# Mutating a nanobody against a Paenibacillus athensensis thioesterase

The target is a thioesterase from Paenibacillus athensensis.

Target sequence: MEEDREQARQAQLQQLVQAAKGTFWDYLGCELIRLEDRRVVVGLTAGRHHLNLIGLVNGGVLSSLLDNAMGIIVMLARPGEKVVTTNLNVQFVAPLYEGPLIVTAELLHQSRKMMTTLGRVTDGEGRLGTLGSGSFRVI

Starting nanobody, numbered sequentially along the chain: EVQLVESGGGLVQAGGSLRLSCAASGSIEDFLLVGWYRQAPGKQRVVVASINSYGKENYSNSVKGRFTISRDNAKNTVYLQMNSLKPEDTAVYYCWLLGEDEEFYWGQGTQVTVSS

A model of the two together, with the target as the first chain:
């Protein structure tokens, strides 16, 4: 039972990695680090091309990381269904810089058609830079 | 407690090569994401390279084509092969890793000096 669940998760992981080739996920350099039942960890090593004009990680990059991570956990909660983002709320609470970024996203609640998520972006020293919530809908 | 030990630094002439190693000890079974920073005297740390648990590699533009990151999961060790070294590569090189506990661990650094 636990090994069967882990094997299914590993197969889902491989499918997600293959499906991401050539997409915006891949273009940004997102990396799927860990996948759990209601939680996902996504990484990005932010390089110079992810920075805004003043040397901080671009807010659009951070928003995209949150949306991507939240989307993964929502898709896995609704296998075989198409889901879309309906709302993404993002707070940029502290600057983030070049270097490793870790995004964690959690599935907090789901109803028949709606899913609610929470996410955060931290740097390699564990500092919180960005916080967000998301709403997703089955279509 | 996880401990990271870098090795392989030293003095080398421009155009030469070095291989850095970063060995992890302790209770962590797998690395999720690992990488290298470097810091030259009086400058900020800059990213060099990273590799995730699936083997995807990322490099800064200043080292692409010259440096290669790799990992040996059986030995809990990460390597940085540095070829075509330049005096600008002179720095202390630090490894870091993200463990299964989702915490970052940092090494103490190893000096690389490239003479002209």
């Amino acid at each position: 039972m636990e090994e069967d669940r882990e094997q299914a998760r590993q197969a889902q992981l491989q499918q997600l990695v293959q499906a991401a080739k050539g997409t915006f996920w891949d273009y940004l350099g997102c990396e799927l680090i860990r996948l759990e039942d209601r939680r996902v960890v996504v990484g990005l090593t932010a390089g110079r091309h992810h920075l805004n004009l003043i040397g901080l990680v671009n807010g659009g990059v951070l928003s995209s990381l949150l949306d991507n991570a939240m989307g993964i956990i929502v898709m896995l909660a609704r296998p075989g269904e198409k889901v879309v983002t309906t709302n993404l709320n993002v707070q940029f609470v502290a600057p983030l810089y070049e270097g490793p970024l870790i995004v964690t996203a959690e599935l907090l609640h789901q109803s028949r058609k709606m899913m609610t998520t929470l996410g955060r972006v931290t740097d390699g020293e564990g500092r919180l830079g960005t916080l967000g919530s998301g709403s997703f809908r089955v279509i | 407690e996880v401990q990271l030990v870098e090795s392989g630094g030293g003095l080398v002439q421009a155009g030469g090569s070095l291989r850095l190693s970063c060995a992890a000890s302790g209770s962590i079974e797998d690395f999720l994401l690992v990488g290298w920073y470097r810091q030259a005297p009086g400058k900020q740390r800059v990213v060099v390279a990273s590799i995730n648990s699936y083997g995807k590699e990322n490099y800064s533009n200043s080292v692409k084509g010259r440096f290669t990151i790799s990992r040996d999961n059986a030995k809990n060790t990460v390597y940085l092969q540095m070829n075509s070294l330049k005096p600008e590569d002179t720095a202390v090189y630090y490894c870091w890793l993200l463990g299964e506990d989702e915490e970052f661990y940092w090494g103490q650094g190893t000096q690389v000096t490239v003479s002209s």

Every structure and binding outcome described here is computed, not measured.

1. L32Q+K56I ranks lower than the starting design, which remains the parent. In the parent, binder Leu32 in CDR1 rests against target Ile33, and binder Lys56 in CDR2 forms a salt bridge with target Asp26. The variant cannot be placed reliably on the target, so its contacts are unknown. Glutamine is more polar than leucine and isoleucine cannot pair with an acid, so either mutation could be responsible.

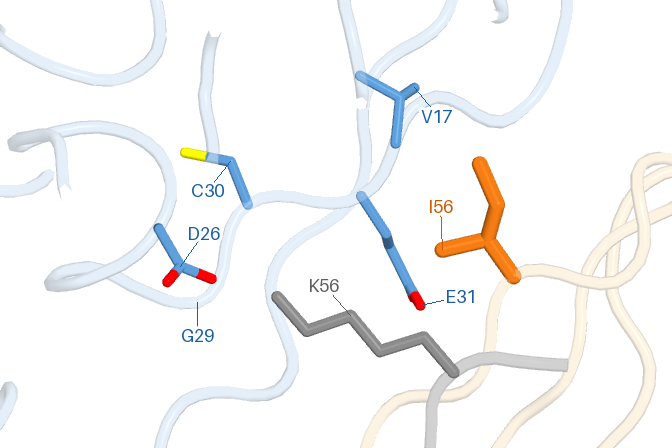
K56I with target Val17, Asp26 and Glu31, showing the old side chain in gray, the new one in orange and target residues in blue. Each close-up shows one of several predicted models, with close polar atoms joined by dashes; the text counts only contacts that most of the models share.

2. L32I+Y54I is predicted to weaken binding. The parent's Leu32 touches target Ile33, while its CDR2 residue Tyr54 lies against target Leu13 in a helix. No dependable pose emerges for the variant. Both new side chains are hydrophobic, which suggests that shape or reach matters at one or both sites, since isoleucine branches closer to the backbone.

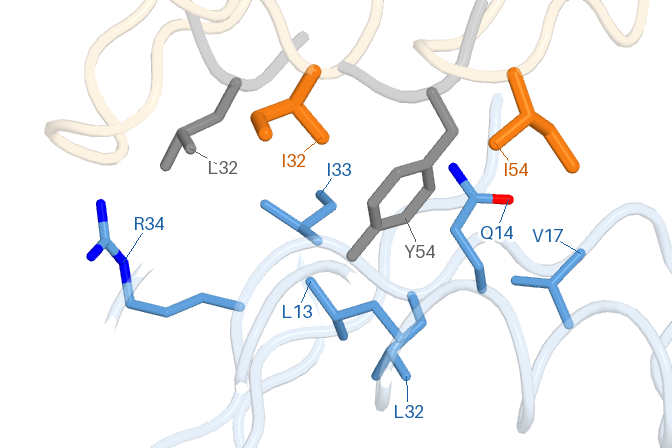
Y54I and L32I beside target Leu13, Val17 and Ile33.

3. With Y54L+K56Y+E102D, computed binding goes down sharply. In the parent, Tyr54 meets target Leu13 and Lys56 pairs with target Asp26, while Glu102 in CDR3 bridges to target Arg39 despite the like charge of target Glu36 nearby. The variant's position is uncertain. Removing the lysine's charge and shortening the acid may compromise both salt bridges, although the lost ring at position 54 could also contribute.

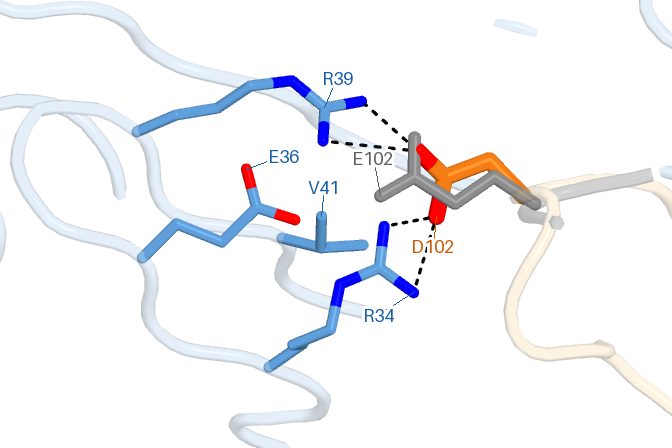
E102D among target Arg34, Glu36, Arg39 and Val41.

4. Y54K+N58G ranks far below the parent. The mutations remove the ring that contacts target Leu13 and the CDR2 amide that hydrogen-bonds to target Glu31, and no trustworthy complex shows what replaces them. Lysine is probably a poorer partner for a nonpolar helix surface, while glycine offers no side chain for bonding and may loosen the binder's backbone.

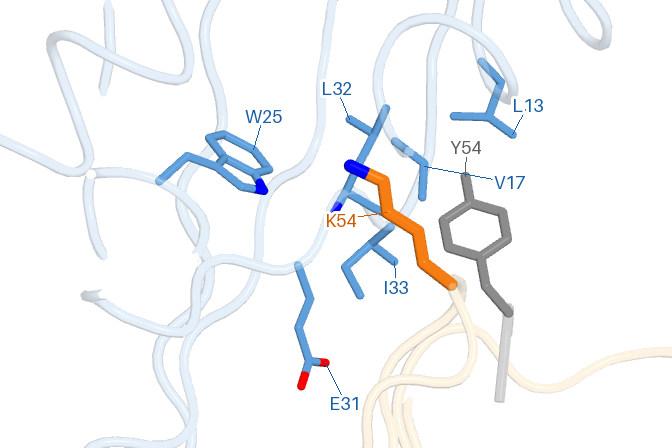
Y54K, with the variant laid onto the parent's pose, near target Leu13, Val17 and Trp25.

5. The modelled interface deteriorates greatly with N52W+E102Q. Binder Asn52 in CDR2 ordinarily lies against target Glu31 and hydrogen-bonds to it, and binder Glu102 pairs with target Arg39. The variant finds no convincing placement. Tryptophan may be too bulky for the small polar site, and neutral glutamine cannot keep a salt bridge, even if it eases repulsion from target Glu36.

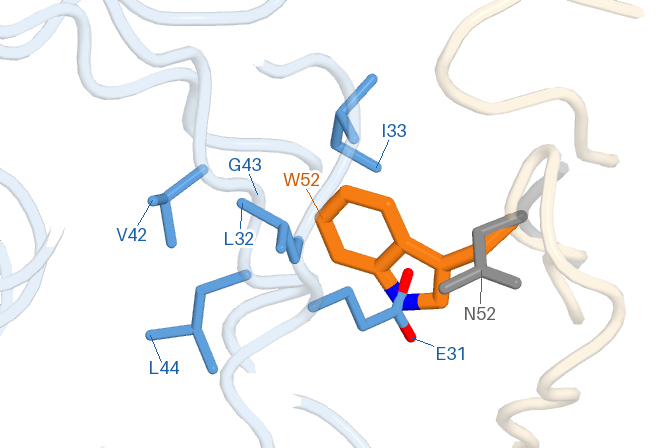
N52W, superimposed on the parent's pose, with target Glu31, Leu32 and Ile33.

6. L33Y+Y54K+F104L is expected to be a much weaker binder. The parent sets Leu33 of CDR1 against target Ile33, Tyr54 against target Leu13, and Phe104 of CDR3 across target Pro100, Ile102 and Gly124. These separate packing sites all change at once, and the resulting pose is too uncertain to interpret. Leucine may cover less surface than the phenylalanine ring, but its share of the loss is unknown.

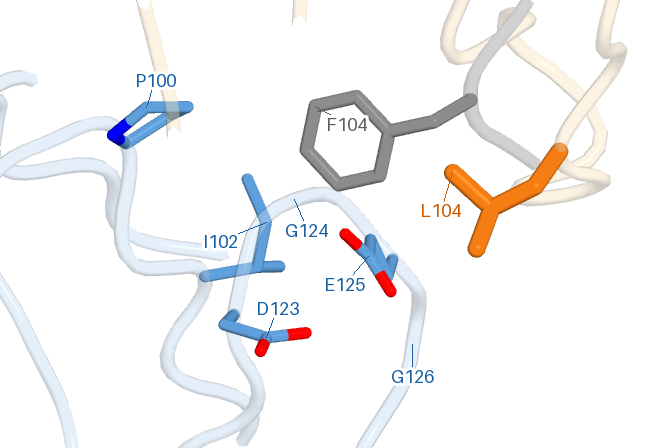
F104L with target Pro100, Ile102 and Gly124.

7. K56F+L98A is predicted to weaken binding substantially. Binder Lys56 supplies the charge opposite target Asp26, and binder Leu98 in CDR3 leans on target Ile102. Without a reliable model of the variant complex, the explanation rests on chemistry: phenylalanine cannot form the salt bridge, and alanine is probably too short to reach the isoleucine.

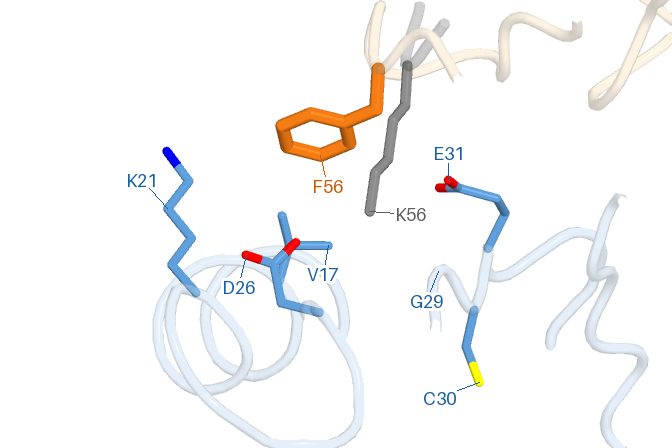
K56F near target Val17, Lys21 and Asp26.

8. With L32R+L98Y+F104Y, the modelled interface improves greatly, and this variant becomes the parent. Binder Arg32 keeps the leucine's contact with target Ile33. Binder Tyr98 retains target Ile102 and also reaches target Ile33, plausibly because its ring spans more of the hydrophobic strand surface. At binder position 104, the ring leaves target Pro100 and Ile102 to lie along the target loop of Gly124, Glu125 and Gly126. Nearby, binder Trp96 gains packing against target Gly124 and a hydrogen bond to its backbone, and binder Trp106 gains a hydrogen bond to target Glu125. The benefit cannot be assigned to any one mutation.

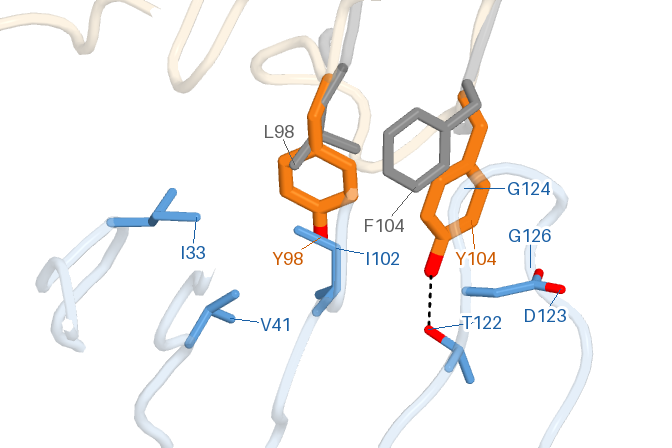
F104Y and L98Y with target Ile33, Ile102, Gly124 and Gly126.

9. Computed binding goes up with S53F+N58R, and both CDR2 mutations are carried forward. Binder Ser53 has no lasting contact, whereas Phe53 joins the side chains around target Ile33. Binder Asn58 only grazes target Glu31 in the parent, but Arg58 forms salt bridges with target Asp26 and Glu31 and lies against target Gly29. Binder Trp96 also picks up target Ile102. A long cation appears well suited to this acidic patch, though the added hydrophobic cover may matter as much.

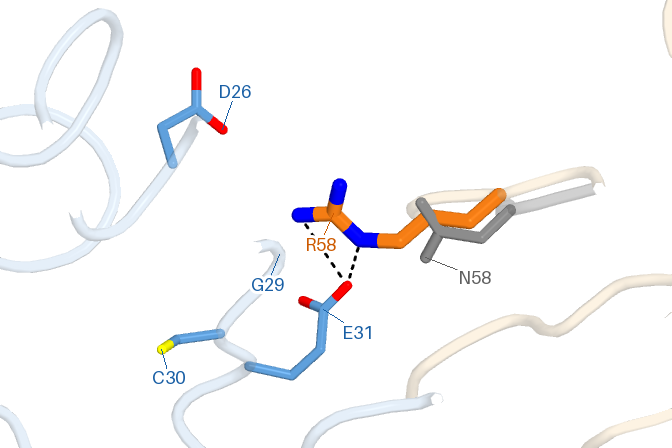
N58R with target Asp26, Gly29, Cys30 and Glu31.

10. R32V+W96I+E100N ranks far lower than the new parent. There, binder Arg32 touches target Ile33 and also bridges to target Glu6; Val32 instead meets target Arg34 and Val41. Binder Trp96 in CDR3 covers target Pro100, Ile102 and Gly124, whereas Ile96 merely brushes the glycine and loses the bond to its backbone. Binder Asn100 trades the glutamate's salt bridge with target Arg34 for hydrogen bonds to target Glu36 and Arg39. The nanobody shifts, and its framework Tyr37 moves from target Gly99 and Pro100 to Gly124. The new contacts apparently fail to make up for the lost charge pairs and aromatic packing.

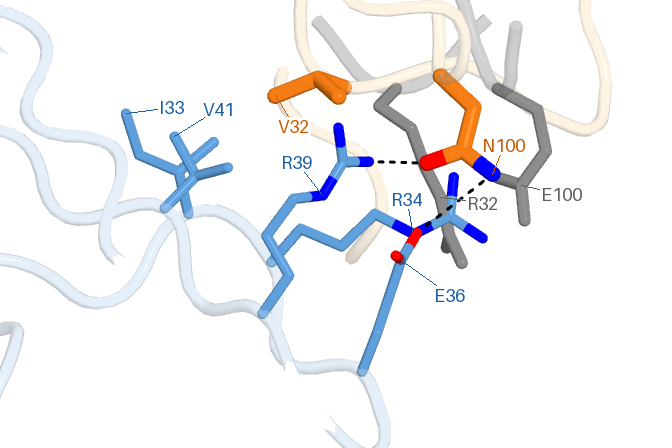
R32V and E100N, with the parent laid onto the variant's pose, beside target Ile33, Arg34, Glu36 and Arg39.

11. F53L+R58Y+Y98G makes the modelled interface deteriorate markedly. Binder Leu53 loses the phenylalanine's hold on target Ile33, and Gly98 keeps none of the tyrosine's packing against target Ile33, Val41 and Ile102. Binder Tyr58 touches target Thr45 in place of the arginine's salt bridges to target Asp26 and Glu31. A new bridge from binder Asp101 to target Arg39 seems insufficient when both the hydrophobic and the acidic patch lose partners.

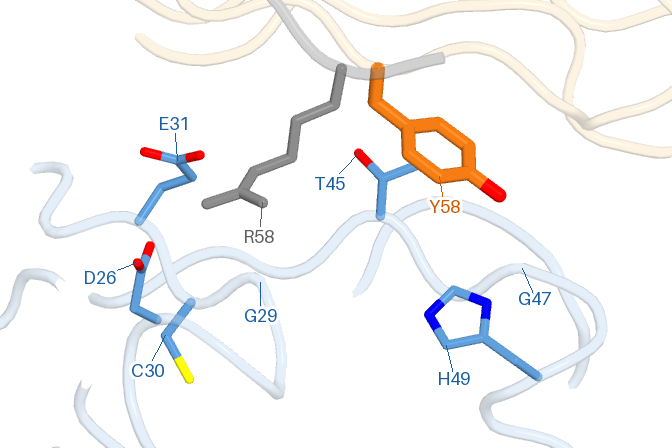
R58Y with target Asp26, Glu31 and Thr45.

12. S50G+Y54E+Y98L is expected to bind much more weakly. Glycine removes the hydrogen bond and packing between binder Ser50, in CDR2, and target Thr45. Binder Glu54 still touches target Val17, as Tyr54 does in this parent, but brings a charge to a nonpolar neighbor. Binder Leu98 keeps target Ile33 and Ile102 while losing Val41. The pose moves, separating binder Leu33 from target Ile33 and binder Tyr37 from target Gly99 and Pro100, so the cost may be spread across the interface.

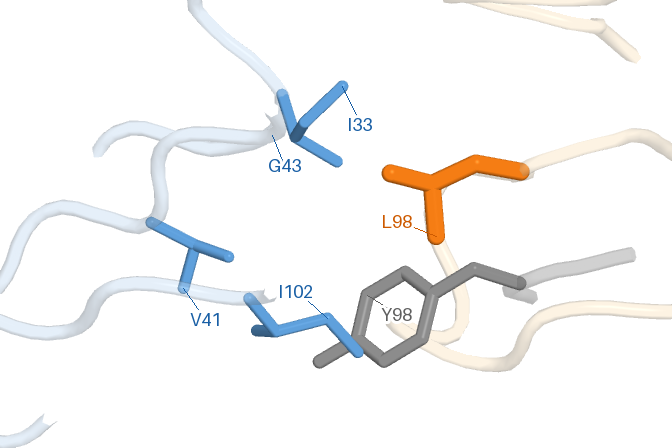
Y98L with target Ile33, Val41, Gly43 and Ile102.

13. For R32L+N52R+Y98M, computed binding falls steeply. The parent uses Arg32 to pair with target Glu6, Asn52 to hydrogen-bond to target Glu31, and Tyr98 to cover target Ile33, Val41 and Ile102. How the variant would sit is unresolved. Arginine at position 52 complements the glutamate in charge but may be too large, as tryptophan may be in round 5. The lost charge at 32 and ring at 98 are equally possible causes.

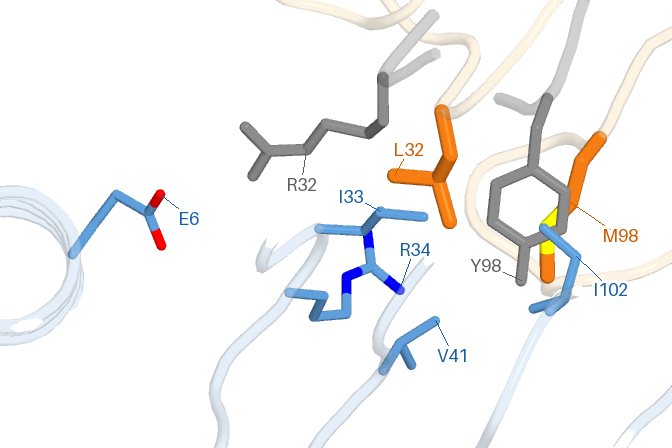
R32L and Y98M with target Glu6, Ile33, Val41 and Ile102.

14. L33W+Y104F ranks about level with the parent, which is retained. Binder Trp33 extends beyond the leucine's contact with target Ile33 to target Glu31, Gly43, Leu44, Thr45, Pro100 and Ile102. Binder Phe104 gives up the tyrosine's hydrogen bond to the backbone of target Glu125 and returns to target Pro100, Ile102 and Gly124. Binder Asn52 and Arg58 gain hydrogen bonds to the target backbone, while framework Val46 and Val47 let go of target Glu98. Gains and losses may cancel, or each mutation may matter little.

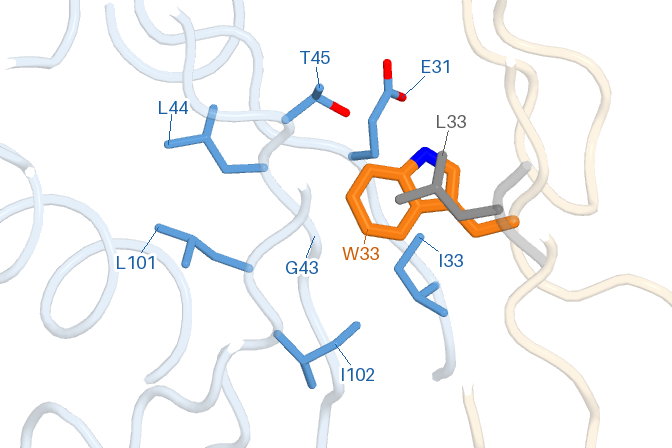
L33W among target Glu31, Ile33, Gly43, Thr45 and Ile102.

15. S50D+Y98F is predicted to weaken binding severely. In the parent, Ser50 hydrogen-bonds to target Thr45 and Tyr98 spans target Ile33, Val41 and Ile102; the variant yields no credible arrangement. Phenylalanine preserves the ring, so one reasonable inference is that a charged aspartate fits poorly against the threonine. A role for the tyrosine hydroxyl cannot be excluded.

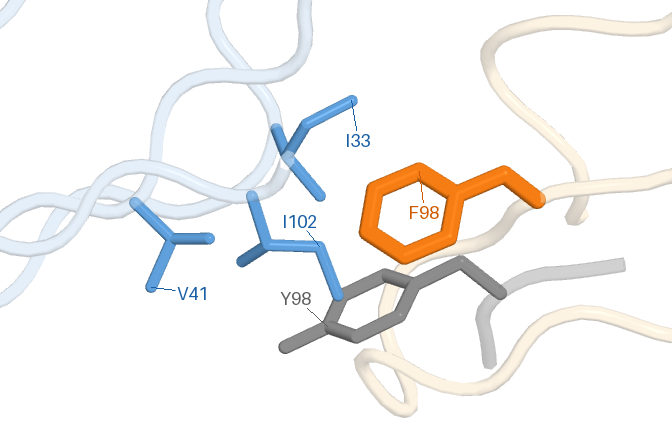
Y98F with target Ile33, Val41 and Ile102.

16. S50D+N52Y+Y98E ranks much lower than the parent. It replaces the binder's small hydrogen-bonding partners for target Thr45 and Glu31, along with the ring over target Ile33, Val41 and Ile102. The new contacts cannot be determined. Glutamate would be costly to bury on that hydrophobic patch, and the added charge at 50 and bulk at 52 may compound the problem.

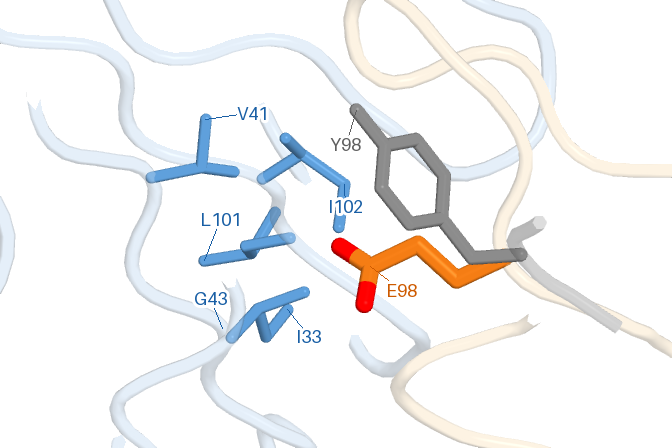
Y98E, with the variant overlaid on the parent's pose, near target Ile33, Val41 and Ile102.

17. With L33D+Y104M, computed binding drops far below that of the parent. Binder Leu33 normally sits against target Ile33, and Tyr104 follows the target loop from Gly124 to Gly126, hydrogen-bonding to its backbone. The variant has no well-defined pose. Leucine and tryptophan at position 33 both offer nonpolar surface that aspartate lacks, and methionine at 104 lacks the ring shared by tyrosine and phenylalanine, so either mutation could explain the result.

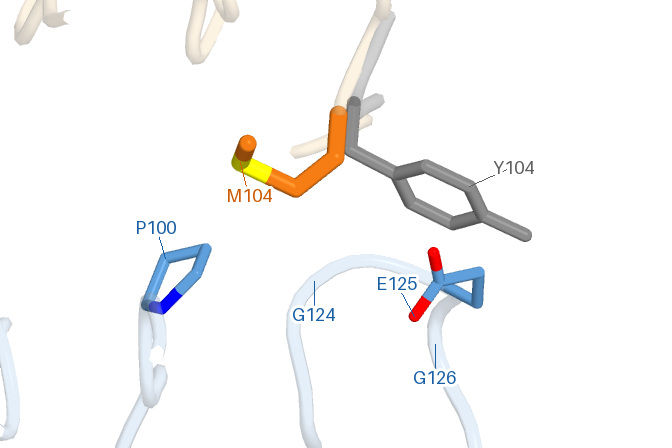
Y104M with target Pro100, Gly124, Glu125 and Gly126.

The best design overall is the one from round 9, carrying L32R+S53F+N58R+L98Y+F104Y. It ranks far higher than the starting nanobody, and its interface is predicted with moderate confidence.

Final sequence: EVQLVESGGGLVQAGGSLRLSCAASGSIEDFRLVGWYRQAPGKQRVVVASINFYGKERYSNSVKGRFTISRDNAKNTVYLQMNSLKPEDTAVYYCWLYGEDEEYYWGQGTQVTVSS

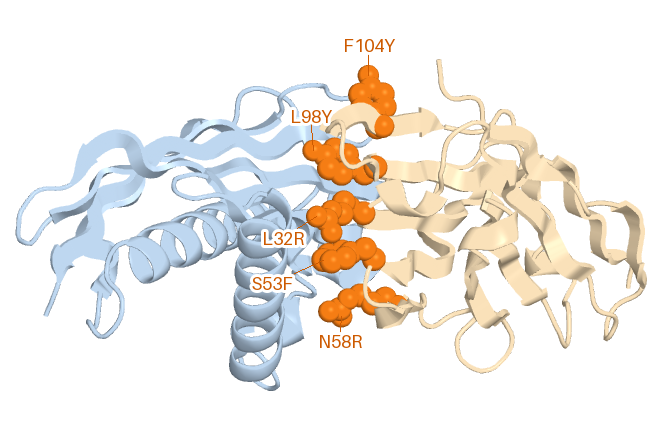
The whole final complex, with the target in pale blue, the binder in pale orange and the side chains that differ from the start as orange spheres.

Against this target, the predictions favor a binder that covers the hydrophobic strand residues Ile33, Val41 and Ile102 with large side chains. Binder Tyr98 spans that patch, with Leu33 and Phe53 closing around target Ile33. Beside it, binder Trp96, Tyr104 and Trp106 combine aromatic packing with hydrogen bonds to the target loop around Gly124 and Glu125. Tryptophan at 33 together with phenylalanine at 104 is tolerated. The framework contributes too, with Tyr37 against target Pro100 and Val46 and Val47 against target Glu98.

Around this core, the predictions favor complementary charges: binder Lys56 and Arg58 at the acidic patch of target Asp26 and Glu31, Arg32 opposite target Glu6, Arg45 opposite target Glu125, and Glu100 and Glu102 at the basic patch of target Arg34 and Arg39. Small, neutral hydrogen-bonding residues at binder positions 50 and 52 appear to suit target Thr45 and Glu31, and Tyr54 supplies a ring for the target helix at Val17.

The predictions disfavor combinations that replace the aromatic rings at binder positions 54, 96, 98 or 104 with nonaromatic side chains, put acids at 33, 50 or 98, add bulk at 52, or remove the positive charge at 56 or 58. Because every round changes several residues together, each of these single-position preferences remains an inference.